Side-chain substitutions in an antibody Fv directed at ribosomal protein uL24

The surface covered by this antibody Fv was a stretch of strands and loops on large ribosomal subunit protein uL24 from Mycoplasmatota. It mixed lysines and glutamates with exposed nonpolar side chains, including isoleucine and methionine. Nothing was measured in the laboratory: all structures and effects on binding were computed predictions.

Target sequence: MQRIKKGDKVVIIAGKHKQKTGIVLQVFVKEQRAIVEGINMVKRHTKENAQNQKGGIIEKEAPIHLSNLALLDHKAKDVRPVKVKYGTDPKTNKKVRLSRKTNNLVGGQ

Starting heavy and light variable domains: VH: QVQLVESGGGLVKPGGSLRLSCAASGFTFSDVYMSWVRQAPGKGLEWVGRIYTKSVGGTTDYAAPVKGRFTFSRDDSKNTLYLQMSSLKTEDTALYYCTTVPRRGRIRGDLRQYWGQGTLVTVSS VL: DIQMTQSPSSLSASVGDRVTITCRASQSISDDVNWYQQKPGKAPKFLIYAASNLAGGVPSRFRGSGSGTDFTLTISSLQPEDFATYYCQQHFTLPYTFGQGTKVEIK

Computed backbone of the complex, before any changes:
């Protein structure tokens, strides 16, 4: 099971974005990187092209290495990284990720 | 062209419940994160929470004073955001605004955030 | 929670004046500050994002600046329609707290 998945709520634990929170938009498994909404924004100049696309400055999220991310316990009061364990949801019989401290579901589920 | 219209506010006793609605038009509602912000009479703005799109799980974040008592939901087929409030307290008395949550990734100077005009919730004995 | 402290709480100024409002965060928040304008009886209006970027449709007389803990909203030439209360908001970490507001009154 991948530790961090699309839709997970995460906190940045290292680097210039430390303490920012966001939701995972995409995971690049081979690179071990993810796109997190609104985090690691970069600017690109675009030129007008034949496909009727405007030129200008675009801001997009650049990938962040997964080692800089931790899951959030969405029921906890504090924005803090959690250590995880795995359980099974008895209603769906699906494997789920749980906080070791609170036994709450973690990430986006 | 973009319009957000809140409804469902009113007078309620402490411990009571209310459900607020926010009807949206003029944009693709299913693509947009939504938020509630409240303002007590004569006071400043207070962030209540946010709901993501269903495409990223439809998850929610809440401010501590409302966590466990307020639940956000969205019905993309009706272009409507909901706020279910329970166990209401007098300190929940406020004008409740629904808002879009802007996402960067557009040409600079084009980013916009839309607000409704609010619906008043009064929690009083 | 990150506290956002605005200064001053209120001010009076004449049309054409340069007005400066400050916002201080209780910790470093990079440039993750939004600014809002709220006229009496109206919903807030989105002015500035990421400390210094004008939102769509906002007049160029508005300018945001700052990074870290200290942020400034400046109106270069106050207009009658700028009578309002202004709020900063941090967007760095949950919960996304607002400042207490600065009321701008026009003489």
């Amino acid at each position: 099971m991948q530790r961090i998945k699309k839709g997970d709520k995460v906190v940045i634990i290292a680097g210039k974005h430390k303490q920012k929170t966001g939701i995972v938009l995409q995971v690049f498994v081979k690179e071990q990187r993810a796109i997190v909404e609104g985090i690691n924004m970069v600017k690109r100049h675009t030129k007008e092209n034949a496909q009727n696309q405007k030129g200008g400055i675009i801001e997009k999220e650049a990938p962040i290495h997964l080692s800089n991310l931790a899951l959030l316990d969405h029921k906890a009061k504090d924005v803090r990284p959690v250590k995880v364990k795995y359980g099974t949801d008895p209603k769906t019989n699906k494997k789920v990720r749980l906080s070791r401290k609170t036994n709450n579901l973690v990430g986006g589920q | 062209q973009v319009q957000l219209v809140e409804s469902g506010g009113g007078l309620v006793k402490p411990g009571g419940s209310l459900r607020l609605s926010c009807a949206a038009s003029g944009f693709t509602f299913s693509d947009v994160y939504m938020s509630w912000v409240r303002q007590a009479p004569g006071k400043g703005l207070e962030w209540v929470g946010r709901i993501y799109t269903k495409s990223v799980g439809g998850t929610t974040d809440y401010a501590a004073p409302v966590k466990g008592r307020f639940t956000f939901s969205r019905d993309d087929s009706k272009n409507t955001l909901y706020l279910q409030m329970s166990s209401l307290k007098t300190e929940d008395t406020a004008l409740y605004y629904c808002t879009t949550v802007p996402r960067r990734g557009r040409i600079r100077g084009d980013l916009r955030q839309y607000w409704g005009q609010g619906t008043l919730v009064t929690v009083s004995s | 929670d990150i506290q956002m402290t605005q200064s001053p709480s209120s001010l009076s100024a004449s049309v054409g004046d340069r007005v400066t409002i400050t916002c201080r965060a209780s910790q470093s928040i990079s440039d993750d500050v939004n600014w809002y304008q709220q006229k009496p009886g109206k919903a807030p209006k989105f002015l500035i994002y990421a400390a210094s970027n004008l939102a769509g449709g906002v007049p160029s007389r508005f300018r945001g600046s700052g990074s870290g803990t200290d942020f400034t909203l400046t109106i270069s030439s106050l207009q009658p329609e700028d009578f309002a209360t202004y709020y900063c908001q941090q967007h760095f970490t949950l919960p996304y707290t607002f400042g207490q507001g600065t009321k701008v009154e026009i003489k």

Residues were numbered sequentially along each chain, without an antibody numbering scheme. Each variant carried one substitution in the template, meaning the best design up to that point, and was compared with it. Only a predicted improvement replaced the template.

Variant 1. Histidine was put in place of heavy Arg104, a CDR-H3 residue that lay against target Met41 and formed a salt bridge with target Glu59. Built from the starting template, this variant was predicted to be the weaker binder. Its position on the target could not be modelled reliably. Histidine, shorter and mostly uncharged, probably could not reproduce the ion pair.

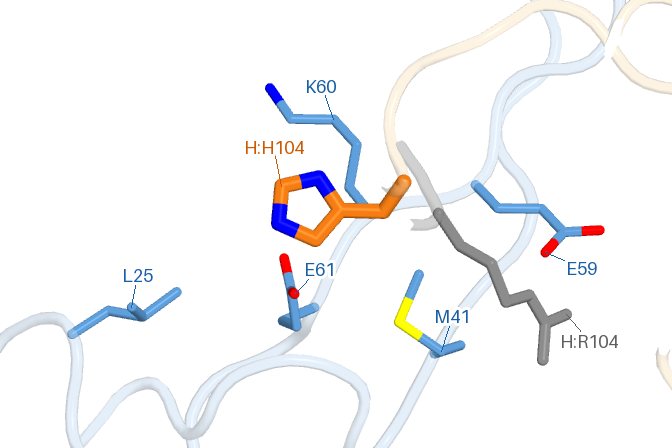
Histidine (orange) in place of heavy Arg104 (gray), with target Met41, Glu59 and nearby residues in blue. Only one of the repeated predictions is pictured each time, with dashes for its possible hydrogen bonds; some don't hold up in repeat predictions, and the text doesn't count them.

Variant 2. Histidine was put in place of heavy Tyr33, which rested against target Glu37 from CDR-H1. The predicted effect on affinity was beneficial, and the variant became the template. Histidine kept the packing and added a hydrogen bond to Glu37, suggesting that its compact ring held a donor at a suitable distance from the carboxylate.

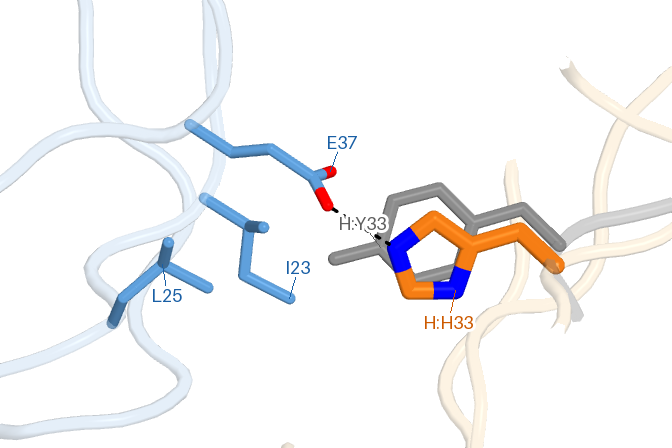
Histidine in place of heavy Tyr33, with target Ile23, Leu25 and Glu37.

Variant 3. Phenylalanine took the place of light Tyr96, a CDR-L3 residue that only grazed target Thr21. Predicted binding held steady, and tyrosine was retained. Phenylalanine made no persistent contact with the target, so the hydroxyl it lacked had apparently contributed little.

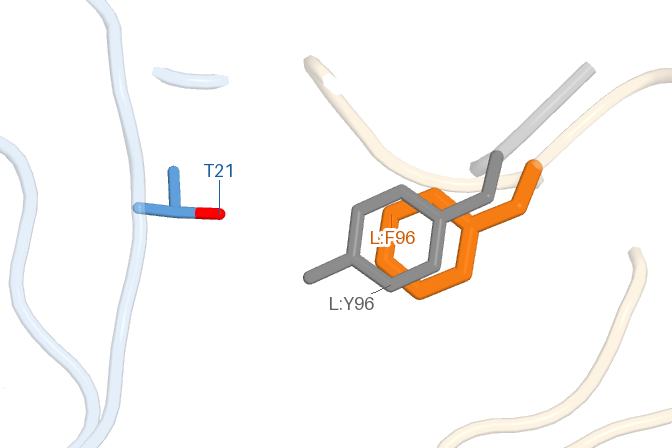
Phenylalanine in place of light Tyr96, with target Thr21.

Variant 4. Tryptophan was put in place of heavy Ser55, which made glancing contact with target Lys6 from CDR-H2. Once it was introduced, the modelled interaction weakened greatly, and the template stood. No dependable bound arrangement emerged, although a plausible inference was that the bulky indole could not fit where serine had.

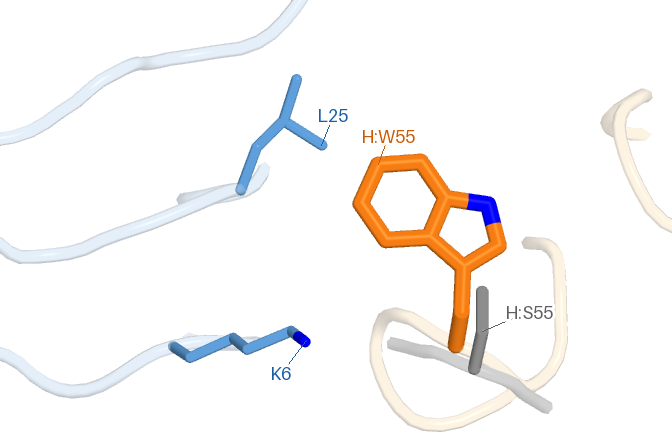
Tryptophan in place of heavy Ser55, with target Lys6 and Leu25.

Variant 5. Leucine was put in place of heavy Tyr52, whose ring in CDR-H2 lay against target Lys9 and Ile23. The variant was predicted to be a far weaker binder than the template and was dropped. Its contacts could not be assigned with confidence. Branched leucine, though hydrophobic, may have lacked the reach and flat face needed to cover both the isoleucine and the lysine's hydrocarbon stem.

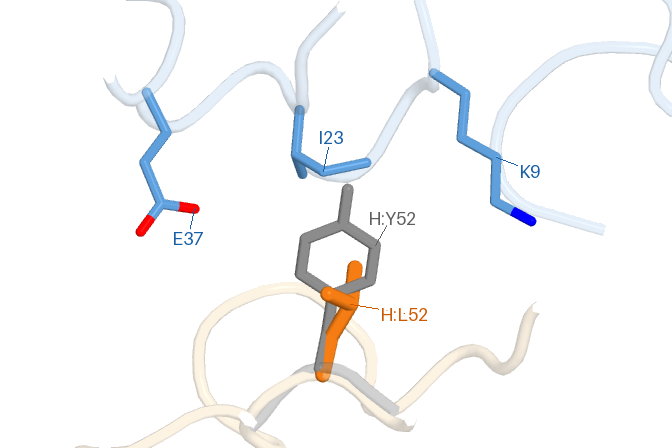
Leucine in place of heavy Tyr52, with target Lys9, Ile23 and Glu37.

Variant 6. Arginine took the place of heavy His33, which touched target Glu37 and was hydrogen-bonded to it. The computed effect on affinity was detrimental, so histidine stayed. Arginine still lay against Glu37 and even formed a salt bridge with it. The cost of confining a long, flexible side chain here perhaps outweighed the attraction between the charges.

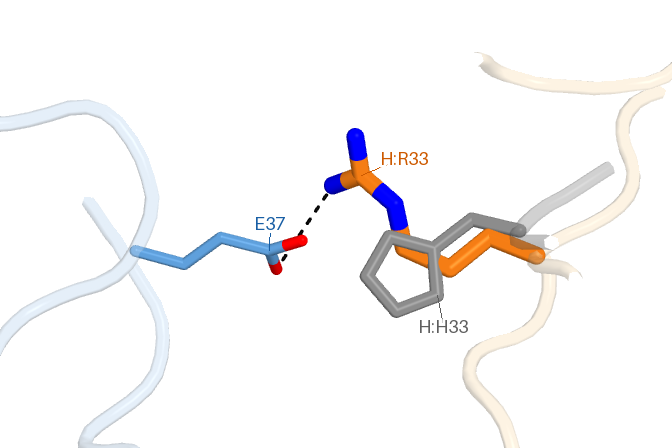
Arginine in place of heavy His33, with target Glu37.

Variant 7. Lysine was put in place of light Asp31, a CDR-L1 residue with no lasting target contact. Predicted binding improved, and the substitution entered the template. Lysine likewise found no regular partner, while heavy Ile107 lost its contact with target Ile58. The contacts did not explain the gain.

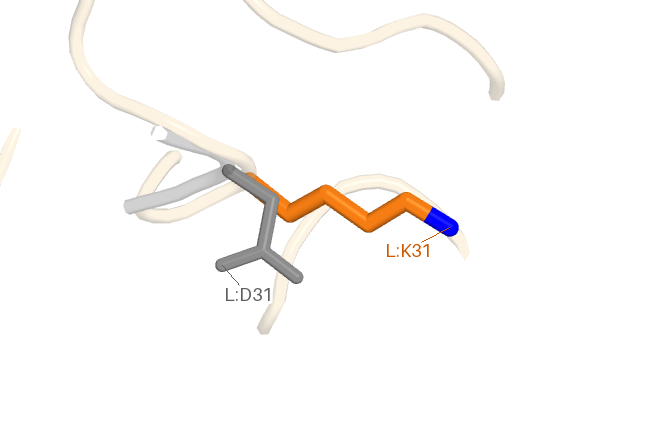
Lysine in place of light Asp31, with no target residue near enough to be drawn.

Variant 8. Tyrosine was put in place of light Pro95, which sat in CDR-L3 without consistently touching the target. With this substitution, the modelled interaction strengthened, and the variant became the template. Tyrosine made no stable contact itself, but light Phe92 gained a backbone-to-backbone hydrogen bond with target Thr21, and light Leu94 settled against target Lys9. Heavy Ser55 also gained a backbone hydrogen bond with target Lys6, whereas light Gln27 lost its hydrogen bond to target Gln19. Replacing the rigid proline may have let the loop seat its other residues better.

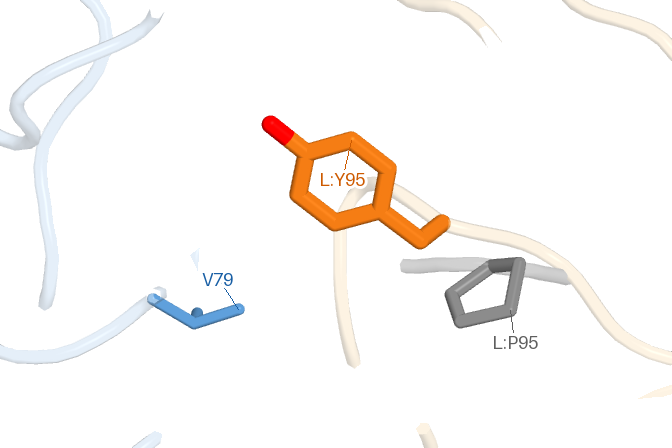
Tyrosine in place of light Pro95, with target Val79.

Variant 9. Glutamate took the place of heavy Ile107, a CDR-H3 residue that now leaned on target Ile57. The variant was predicted to bind neither more strongly nor more weakly than the template and was not kept. Glutamate had no consistent target contact, implying that the lost nonpolar packing had been dispensable.

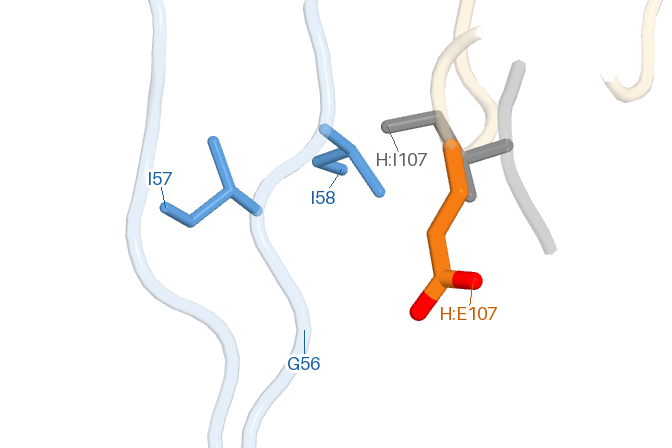
Glutamate in place of heavy Ile107, with target Gly56, Ile57 and Ile58.

Variant 10. Arginine was put in place of heavy Gly105 in CDR-H3, whose backbone was hydrogen-bonded to that of target Glu59. No effect on affinity was predicted, and glycine remained. Arginine exchanged the backbone bond for a salt bridge with target Glu61, and heavy Arg103 lost its packing against target Glu37. The gain and the losses probably offset each other.

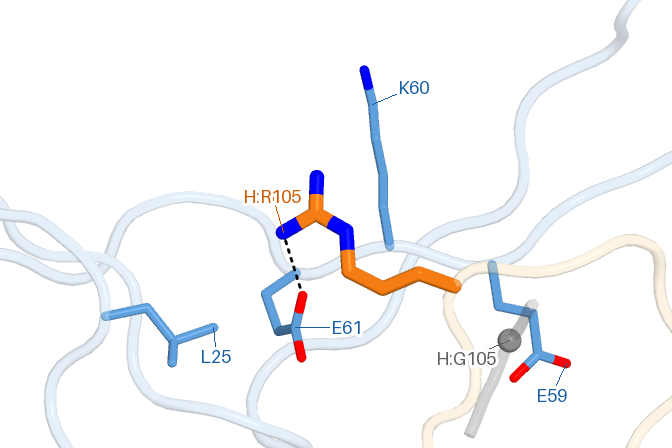
Arginine in place of heavy Gly105, with the old binder laid onto the new pose near target Glu59, Lys60 and Glu61.

Variant 11. Phenylalanine was put in place of heavy Tyr52, which still covered target Lys9 and Ile23. Binding was computed to hold steady, leaving the template unchanged. Phenylalanine preserved both contacts, although heavy Gly105 lost its backbone bond to target Glu59. Set beside the leucine variant, this suggested that the aromatic ring mattered much more than the hydroxyl.

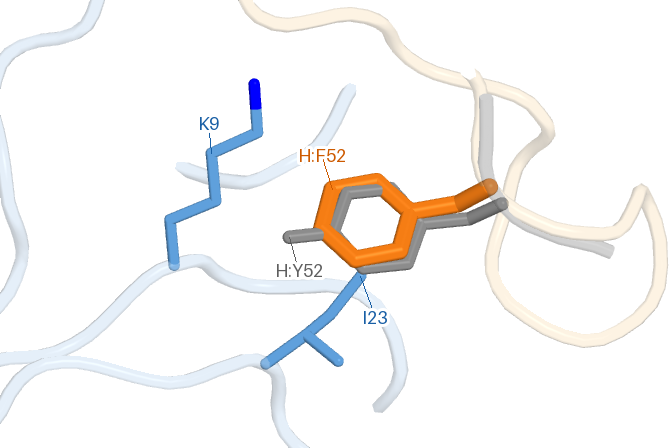
Phenylalanine in place of heavy Tyr52, with target Lys9 and Ile23.

Variant 12. Aspartate took the place of heavy Ser55, by now joined to target Lys6 through a backbone hydrogen bond. After the substitution, the interaction persisted at about the same predicted strength, and serine was kept. Aspartate formed a salt bridge with Lys6 instead, apparently an even trade by a side chain small enough to fit.

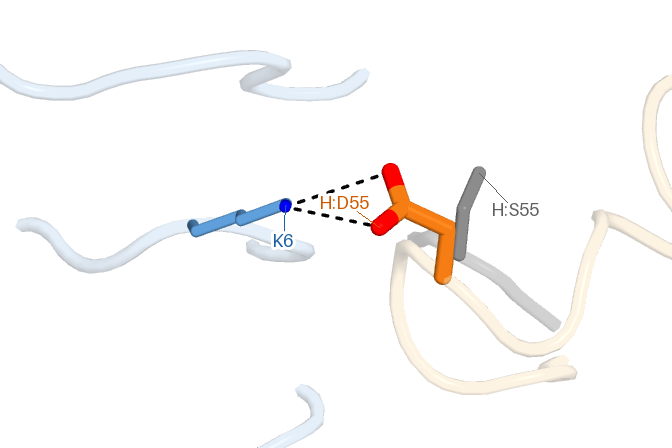
Aspartate in place of heavy Ser55, with target Lys6.

Variant 13. Leucine was put in place of light Asp32, the CDR-L1 residue that formed a salt bridge with target Lys20. Compared with the template, this variant was expected to be the weaker binder and was set aside. Leucine made no sustained target contact, and heavy Arg104 lost its packing against target Met41. Removing the lysine's charged partner was the likeliest cause.

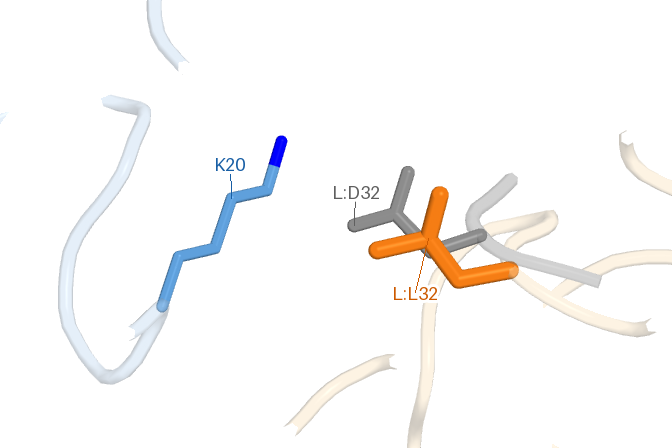
Leucine in place of light Asp32, with target Lys20.

Variant 14. Tryptophan was put in place of heavy Thr59, which abutted target Gly108 from CDR-H2. The predicted effect on affinity was severely detrimental, and threonine stayed. Tryptophan touched target His74 and Gly108 and hydrogen-bonded to the latter's backbone, while light Tyr95 reached target Lys77. However, the backbone hydrogen bonds of heavy Ser55 with target Lys6 and of heavy Thr60 with target Lys9 disappeared, as did the packing of heavy Asp61 against Lys9. The large ring seemed to win its contacts by displacing more valuable ones.

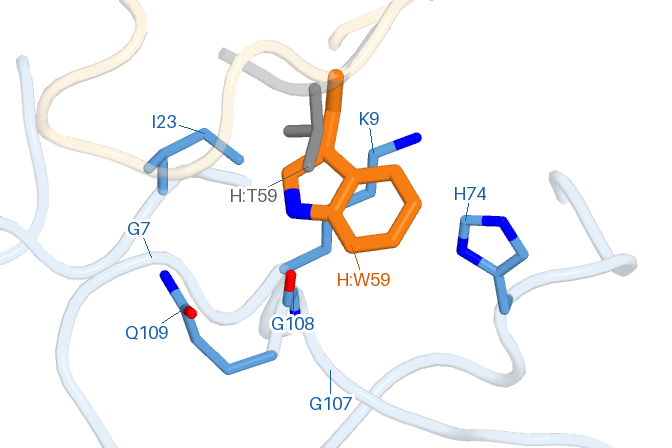
Tryptophan in place of heavy Thr59, with target residues including Lys9, His74 and Gly108.

Variant 15. Phenylalanine took the place of the same heavy Thr59, next to target Gly108. Predicted binding deteriorated, and the template was retained. The ring met target Gly7, Ile23 and Gln109, but heavy Asp61 again lost its packing against target Lys9, and light Phe92 lost its backbone bond with target Thr21. Bulk probably disturbed the fit here too, though less than with tryptophan.

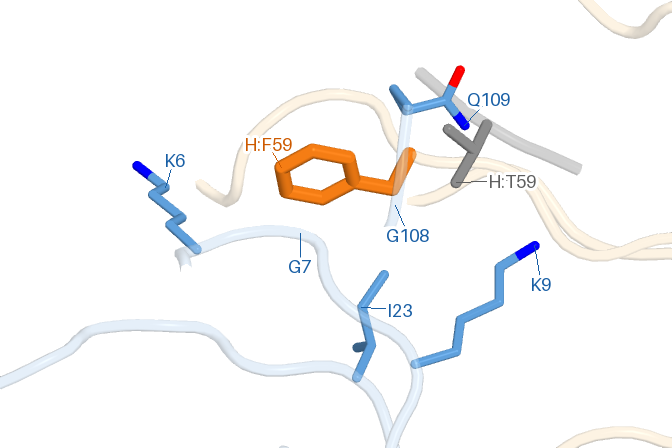
Phenylalanine in place of heavy Thr59, with target residues including Gly7, Ile23, Gly108 and Gln109.

Variant 16. Tryptophan was put in place of light Ser30, a CDR-L1 residue that brushed target Lys20. Once it was introduced, the modelled binding strength was essentially unaltered, and serine remained. Tryptophan lay against target His17, and heavy Val56 reached target Leu25. Heavy Arg108 gained a backbone-to-backbone hydrogen bond with target Ile57 but also approached target Lys43, whose like charge may have cancelled the gains.

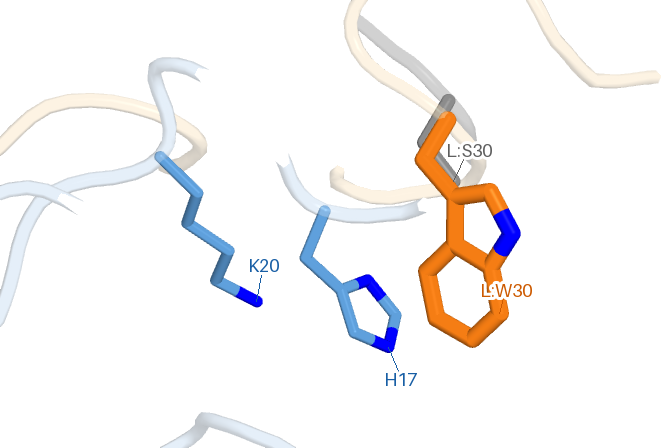
Tryptophan in place of light Ser30, with target His17 and Lys20.

Variant 17. Asparagine was put in place of heavy Arg108, which lay alongside target Lys54 from CDR-H3. The variant was predicted to be neither a stronger nor a weaker binder and was not carried forward. Asparagine found no lasting partner, suggesting that the contact between two positively charged residues had been worth little.

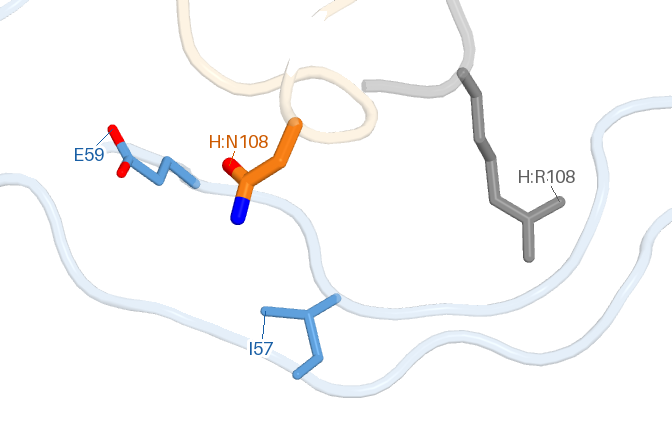
Asparagine in place of heavy Arg108, with the old binder laid onto the new pose near target Ile57 and Glu59.

The best design overall was variant 8, which combined histidine in place of heavy Tyr33, lysine in place of light Asp31 and tyrosine in place of light Pro95. It was predicted to bind far better than the starting design, and its interface was modelled with moderate confidence.

Final sequences: VH: QVQLVESGGGLVKPGGSLRLSCAASGFTFSDVHMSWVRQAPGKGLEWVGRIYTKSVGGTTDYAAPVKGRFTFSRDDSKNTLYLQMSSLKTEDTALYYCTTVPRRGRIRGDLRQYWGQGTLVTVSS VL: DIQMTQSPSSLSASVGDRVTITCRASQSISKDVNWYQQKPGKAPKFLIYAASNLAGGVPSRFRGSGSGTDFTLTISSLQPEDFATYYCQQHFTLYYTFGQGTKVEIK

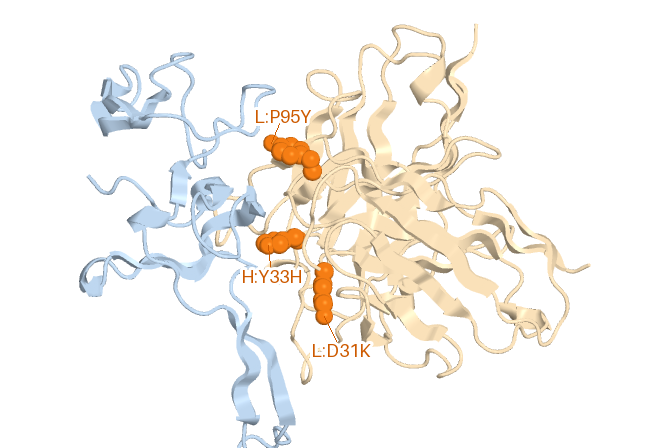
The final complex, with the target in pale blue, the binder in pale orange and the side chains that differed from the start as orange spheres.

Against this target, the predictions favored a binder that paired aromatic packing with well-placed polar groups. Heavy position 52 called for an aromatic ring, tyrosine or phenylalanine, over target Lys9 and Ile23. Heavy Arg104 opposite target Glu59 and light Asp32 opposite target Lys20 supplied complementary charges, whereas target Glu37 was better served at heavy position 33 by a hydrogen-bonding histidine than by tyrosine or arginine. Light Lys31 and Tyr95 were favored without steady contacts of their own, the tyrosine perhaps by helping CDR-L3 meet the target strand at Thr21.

The predictions also favored small polar residues at heavy positions 55 and 59, in the segment that engaged target Lys6 and Lys9. Heavy positions 105, 107 and 108 and light positions 30 and 96 each tolerated the substitution tried, without benefit. The changes to avoid, by these predictions, were large aromatics at heavy 55 or 59, loss of the ring at heavy 52, and removal of the charge at heavy 104 or light 32.